Q: The target is the ESR16 protein from Opiinae, possibly just one domain of it, with this sequence: MFGKTTLVFTTVLCLIALGDSTDVKQCANGGGNTIKSTVITECDEPPCELKRGTRVEIEQKFVPDRDVKSLKTSVHATILGLPLPFVGVDGSDACNHVYDAQGNVAGCPLKAGTEYHYKNGFPVRKIYPKVSLDVYWALVEDGNPITCFEVPSKIID
The starting design is an 84-residue minibinder: DDEDDEDYRAELLAYARYFRKNKKRFRKFRKRLRELAKEDGDGMNDEQREEFRSLAEFIEALVKELDELEDEEEDEEEEEEEEQ

In silico complex, binder last:
């Protein structure tokens, strides 16, 4: 006689996967406030172990605080209190390694307030000494940081 | 492996050329390493000793390559001077 149609709404709570991010340090000279996240290969919590003879990949989400016409890397380590650039990596054009939020190649120019993704890697050379060091990594326009972070690292075999 | 040896030498040469243009920085690295050597017997653990040895090997390899570069540069300069 009475058929009650019970409409059961099963709410599936989809857990949004939290992205992994490397716990990096802010640079003293600025450029850290543009960074939304940094992911370094197999490095959640520093010191990052950098295995000689491999490539280390970096993925970085950032929002420029100004329009950017050109972009280059500025990459060095501090060993014995002295900066040593990563020869072959330092001073490289970075525009071709910048993507929009949809994953398409953006290249320069970049617009202030727009999210971009920087994706690149560098080889850990076999000539590198097996030491603990601080890696400084910046993307610069004419020497002025757009992004910058530092990360304690250790070069291993 | 011969390919690994060629890569190693090319990478070492790139750093030797950097320090050829930055000799004061290279002297600072060598001086700092000598200071660490004075401390080695008194307080280094095994990890610190391995880091020291690895740095010393890197510096020694650079000294060798810098000497070879300076010899090559002297030969090239002498050839250019004789073309007047």
């Amino acid at each position: 006689m009475f058929g009650k149609t019970t409409l059961v709404f099963t709410t599936v709570l989809c857990l949004i996967a939290l992205g992994d991010s490397t716990d990096v340090k802010q640079c003293a000279n600025g450029g850290g406030n543009t960074i939304k996240s940094t992911v370094i290969t197999e490095c959640d919590e520093p010191p990052c172990e950098l295995k000689r003879g491999t490539r280390v990949e970096i993925e970085q989400k950032f929002v420029p605080d100004r329009d950017v016409k050109s972009l280059k890397t500025s990459v060095h380590a501090t060993i014995l209190g002295l900066p040593l650039p990563f020869v072959g990596v330092d001073g490289s054009d970075a525009c071709n390694h910048v993507y929009d939020a949809q994953g398409n190649v953006a290249g320069c120019p970049l617009k202030a307030g727009t999210e971009y993704h920087y994706k690149n890697g560098f080889p850990v050379r076999k000539i590198y000494p097996k030491v603990s060091l601080d890696v400084y990594w910046a993307l610069v326009e004419d020497g002025n940081p757009i992004t910058c972070f530092e990360v304690p690292s250790k070069i291993i075999d | 492996d011969d390919e690994d040896d060629e890569d190693y030498r090319a990478e070492l040469l790139a750093y030797a050329r950097y320090f050829r243009k930055n000799k004061k920085r290279f002297r600072k690295f060598r001086k700092r390493l000598r200071e660490l050597a004075k401390e080695d017997g008194d307080g280094m653990n095994d990890e610190q000793r391995e880091e020291f040895r690895s740095l010393a090997e890197f510096i020694e390899a650079l000294v060798k390559e810098l000497d070879e570069l300076e010899d090559e540069e002297e030969d090239e300069e002498e050839e250019e001077e004789e073309e007047q």
How does it sit on the target?

A: Three helices contribute. On the first, Y15, Y18 and F19 cover the target's L84 to V87 stretch, while D4 and E11 form salt bridges with target K126 and R125. The second sets K28, F29 and R32 against the greasy patch of target I79, L80 and L82. The third lays L55 and F58 around target P129, with polar contacts nearby. All structures here, and all verdicts on whether binding rises, falls or holds, come from computation rather than measurement.

Q: What does Y15H do in the binder's first helix?

A: Predicted binding is far weaker. The tyrosine lies against target L84, V87, I127 and Y128 and hydrogen-bonds to the backbone of P85 and V87. Histidine touches P85 and V87 and bonds to target D90, but loses the backbone bonds and the other hydrophobic partners, and the pose shifts. The smaller, more polar ring probably cannot tie these two target segments together.

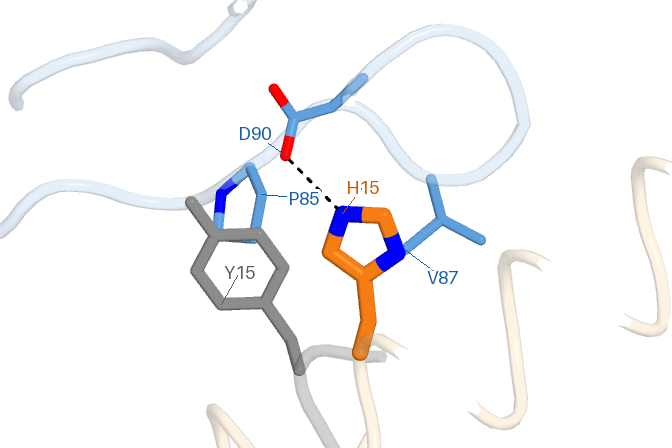
Y15H near target P85, V87 and D90, with the old binder laid onto the new pose, the old side chain gray, the new one orange and target residues blue. The close-ups each come from a single predicted structure, whose polar contacts are dashed; some don't hold up in repeat predictions, and the text doesn't count them.

Q: And R25L, in the second helix?

A: This variant ranks higher and becomes the incumbent. Arginine hydrogen-bonds to the backbone of target P83, whereas leucine rests against target L82. Binder F58 also gains contact with target L84. A nonpolar side chain seems to suit this hydrophobic strand better than a charged one, even at the cost of a hydrogen bond.

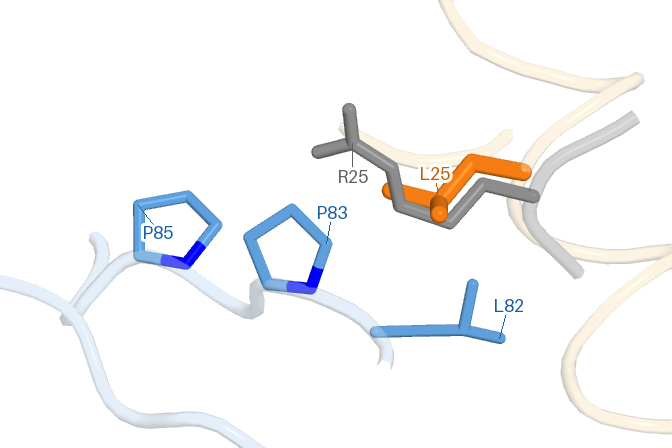
R25L beside target L82, P83 and P85.

Q: With L25 in place, what comes of L36F?

A: Predicted affinity is essentially unchanged, so the incumbent stays. Leucine only grazes target L80, and phenylalanine finds no lasting contact, so the extra bulk adds nothing to the interface.

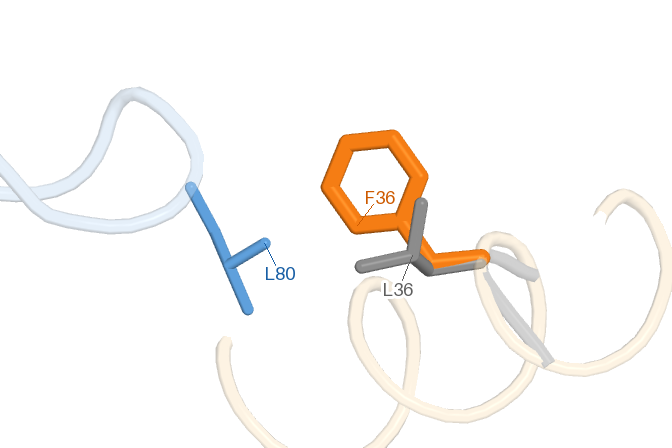
L36F with target L80.

Q: How does F29T fare?

A: It is expected to hurt. Phenylalanine sits against target I79 and L82, while the short, polar threonine holds on to neither. Binder K28 also loses target L82, and R32 loses L80. Although binder F26 picks up L82, the ring appears to support this whole part of the interface.

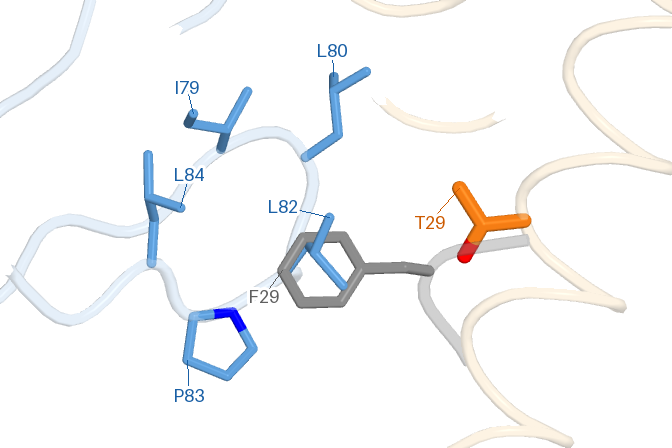
F29T among target I79, L80, L82, P83 and L84.

Q: What about Y18F, back in the first helix?

A: The score puts it level with the incumbent. Both rings touch target P85 and V87, which suggests that the ring makes the contact and the hydroxyl is dispensable.

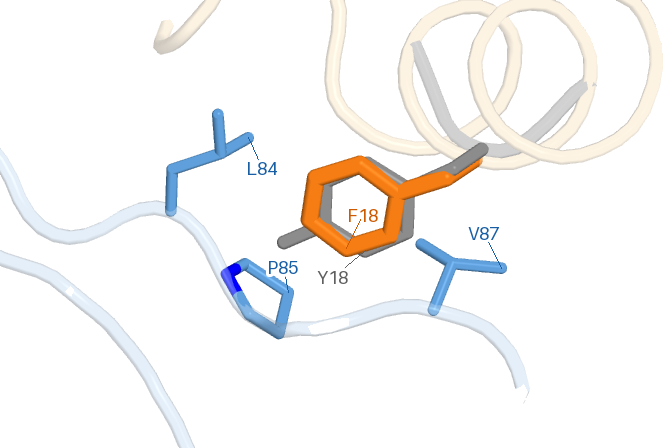
Y18F near target L84, P85 and V87.

Q: What happens with Y15G?

A: Predicted affinity decreases sharply. Glycine merely brushes target V87, giving up the tyrosine's broad hydrophobic contact and its hydrogen bonds to the target backbone. Binder L25 and K28 also come away from target L82. Glycine may loosen the helix too, but histidine's result suggests that tyrosine's particular reach and bonding matter.

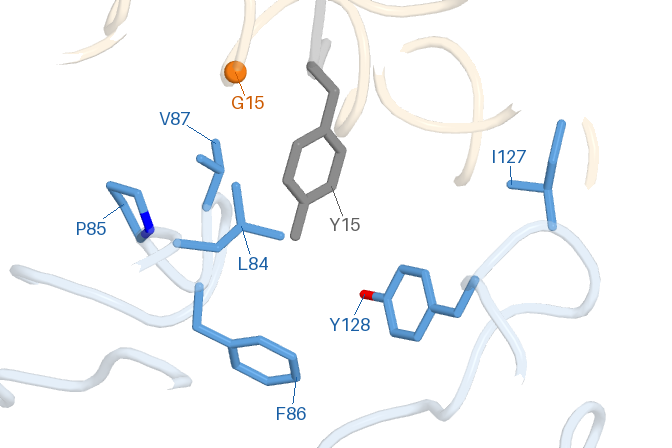
Y15G with target L84, P85, F86, V87, I127 and Y128.

Q: Where does F29I rank?

A: Lower than the incumbent. Isoleucine is hydrophobic, yet it scarcely reaches target L82 and misses I79, both of which phenylalanine covers. Binder R32 loses its backbone bond to target L80, and binder R53 ends up near the like-charged target K130. Like threonine, isoleucine branches close to the backbone and is probably too short here.

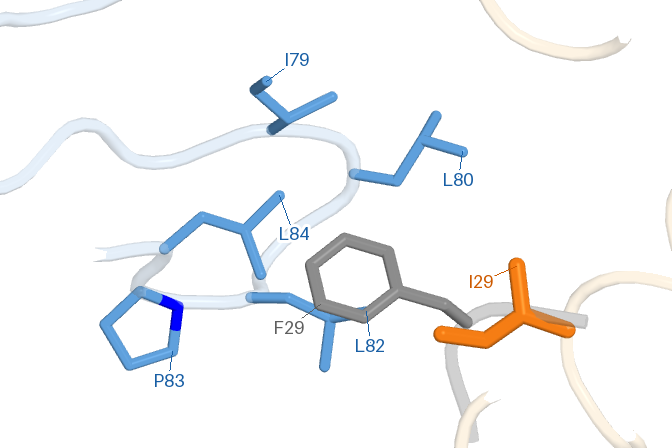
F29I among target I79, L80, L82, P83 and L84.

Q: And K28R, next door?

A: It is expected neither to help nor to hurt. Lysine and arginine both lean on target L82, presumably through the hydrocarbon stretch they share, so the type of charged tip matters little.

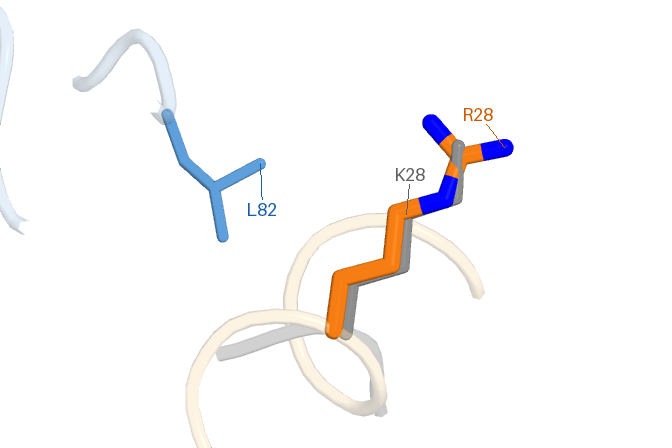
K28R beside target L82.

Q: What is the verdict on L12N?

A: It is inferior by the score. Leucine has only a glancing contact with target I127, and asparagine actually sits more firmly against it, so the contacts do not explain the loss. Possibly the polar amide, a poorer helix former, disturbs the binder's own structure.

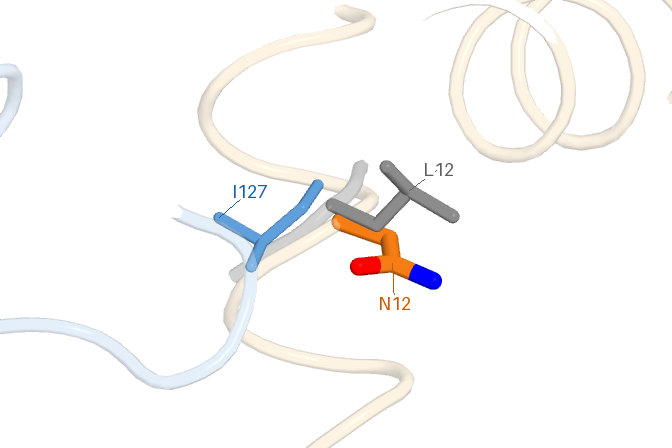
L12N beside target I127.

Q: How does F29Y compare?

A: Predicted binding holds about steady, and the incumbent remains. Tyrosine gives up phenylalanine's contact with target I79, but keeps L82 and adds hydrogen bonds to the backbone of L82 and P83. Set beside threonine and isoleucine, this suggests that the position needs a large aromatic ring, with or without a hydroxyl.

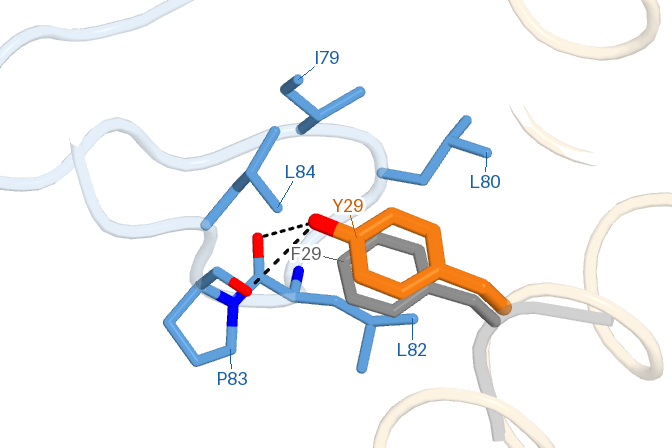
F29Y among target I79, L80, L82, P83 and L84.

Q: What does V63T do in the third helix?

A: The ranking hardly moves. Neither valine nor the similarly shaped threonine makes lasting contact with the target, so the added polarity has little chance to affect the interface.

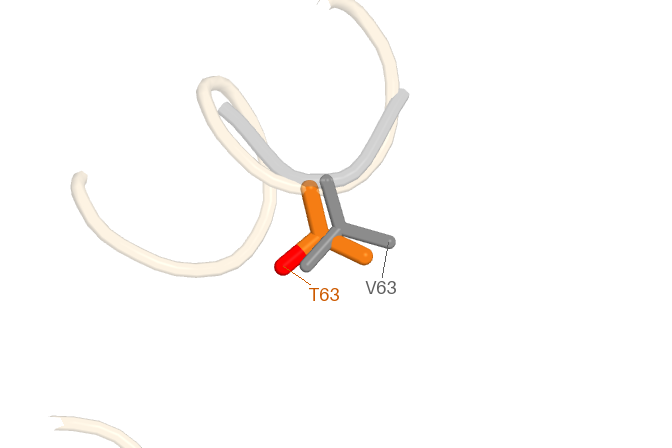
V63T, with no target residue close enough to be drawn.

Q: And K31R?

A: Predicted affinity stays about where it is. The substitution keeps the positive charge, and neither side chain engages the target consistently.

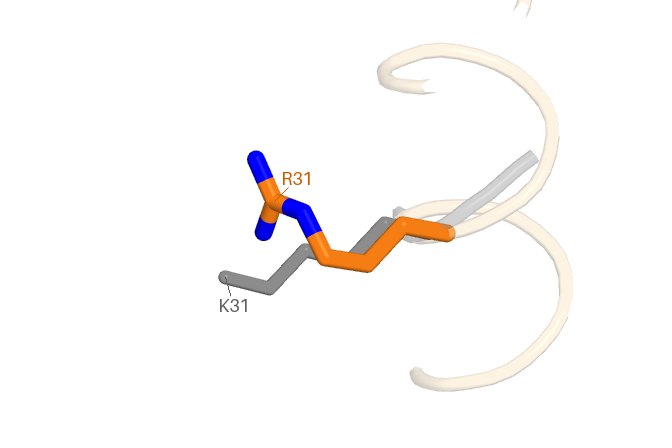
K31R, with no target residue near enough to appear.

Q: What follows from L33M?

A: The variant ties with the incumbent, more or less, and is not kept. Methionine meets target L80 just as leucine does, so either flexible hydrophobic chain seems to serve. Binder Y8 loses its contact with target K126, at no evident cost.

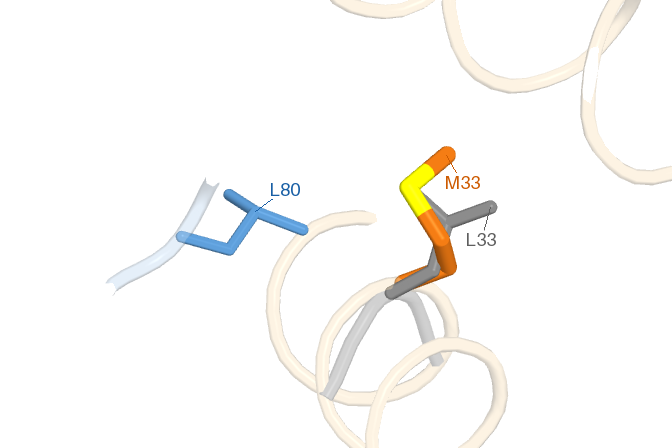
L33M beside target L80.

Q: How does Y8D turn out?

A: Predicted binding is stronger, and this variant, carrying both L25 and D8, is the new incumbent. Tyrosine lies against target K126 and I127. Aspartate leaves I127 but contacts R125 and K126, forming a salt bridge with the former and a hydrogen bond to the backbone of the latter. Binder E11 also trades target I127 for contact with V87 and a hydrogen bond to Y128, while binder F58 lets go of target L84. The likely gain comes from matching an acid to this positively charged loop.

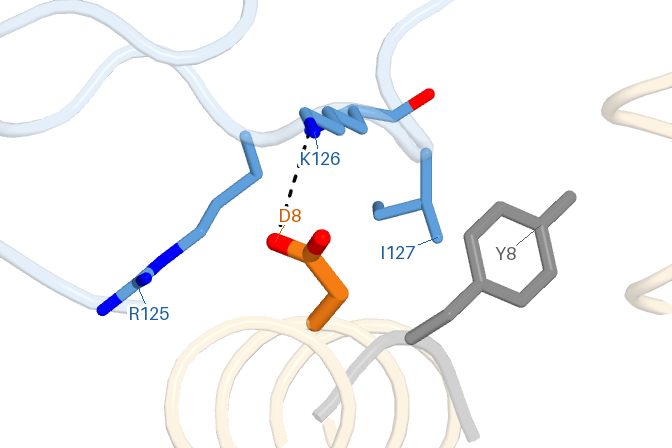
Y8D with target R125, K126 and I127.

Q: On that background, what does D4Y do?

A: It ranks about the same, so the incumbent stands. By this stage binder D4 has no consistent target contact. Tyrosine reaches target K126 and I127, and binder Y15 gains I127 as well, but the added contact brings no predicted benefit.

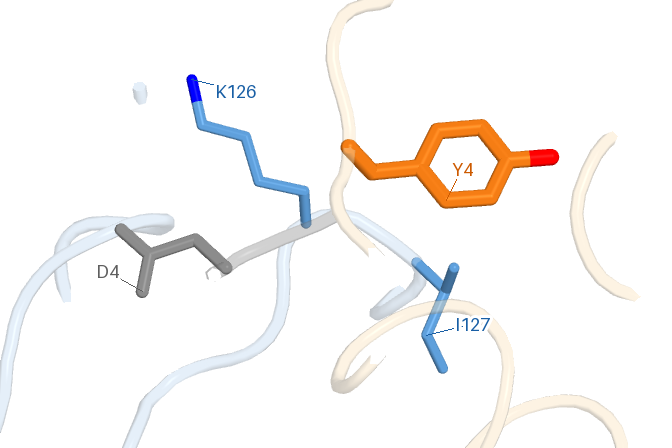
D4Y near target K126 and I127, with the old binder laid onto the new pose.

Q: What about Y18F now that D8 is present?

A: Again, predicted affinity barely changes, and tyrosine stays. It covers target L84 and P85, and phenylalanine covers those plus V87. The hydroxyl appears optional on both backgrounds.

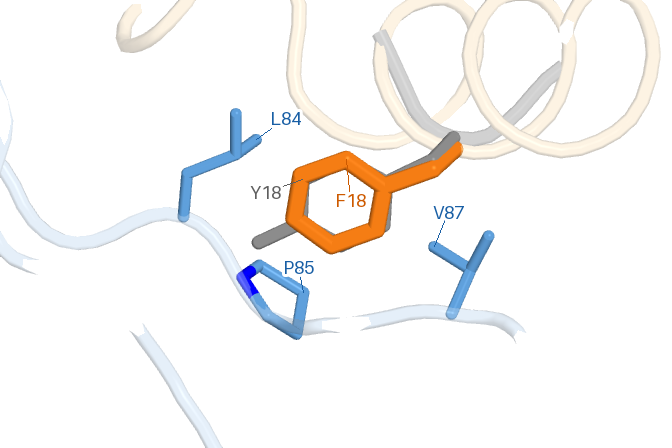
Y18F in the D8 design, near target L84, P85 and V87.

Q: And A14R?

A: That substitution is expected to hurt. Alanine just skims target V87, whereas arginine presses against it. Meanwhile binder E11 loses its close fit with target V87 and Y128 and returns to I127, and binder D8 loses its bond to the K126 backbone. The long, positive side chain plausibly displaces E11 and unsettles the arrangement around the target's basic loop.

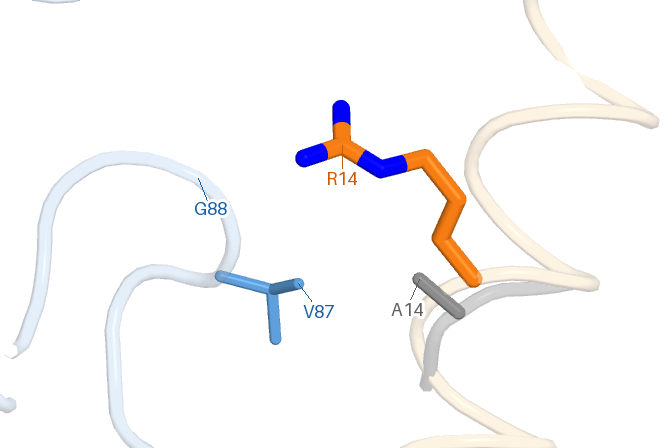
A14R beside target V87 and G88.

Q: Which design comes out best overall?

A: The one with R25L and Y8D, which ranks higher than the start and has a confidently predicted interface. Its sequence is: DDEDDEDDRAELLAYARYFRKNKKLFRKFRKRLRELAKEDGDGMNDEQREEFRSLAEFIEALVKELDELEDEEEDEEEEEEEEQ

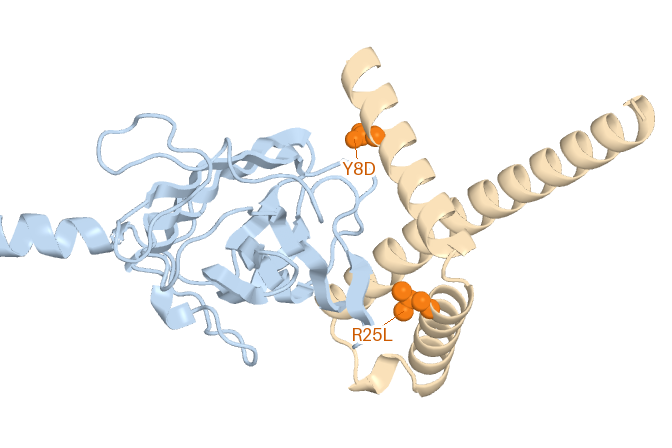
The whole final complex, with the target pale blue, the binder pale orange and the side chains that differ from the start as orange spheres.

Q: What does this target want from a binder?

A: The predictions favor a hydrophobic, aromatic center bordered by acids. Binder position 15 is the most sensitive of those tested, and favors a tyrosine that covers target L84 and V87 while bonding to the backbone of P85 and V87. Position 29 favors phenylalanine or tyrosine against target L82, with leucine preferred to arginine at 25. Either of those rings works at 18, leucine or methionine at 33, and lysine or arginine at 28.

At the border, aspartate is preferred to tyrosine at binder position 8, where it joins D7 and E11 in pairing with target R125. In the third helix, E47 and E50 pair with target K154 and K130, E51 and S54 add hydrogen bonds, and L55 and F58 cover target P129, though no variant tests those residues.

The predictions argue against histidine or glycine at binder position 15, short branched side chains at 29, asparagine at 12 and arginine in place of the small alanine at 14. Extra contact alone is not enough: it appears to pay when the chemistry matches the target surface and the neighboring interactions survive.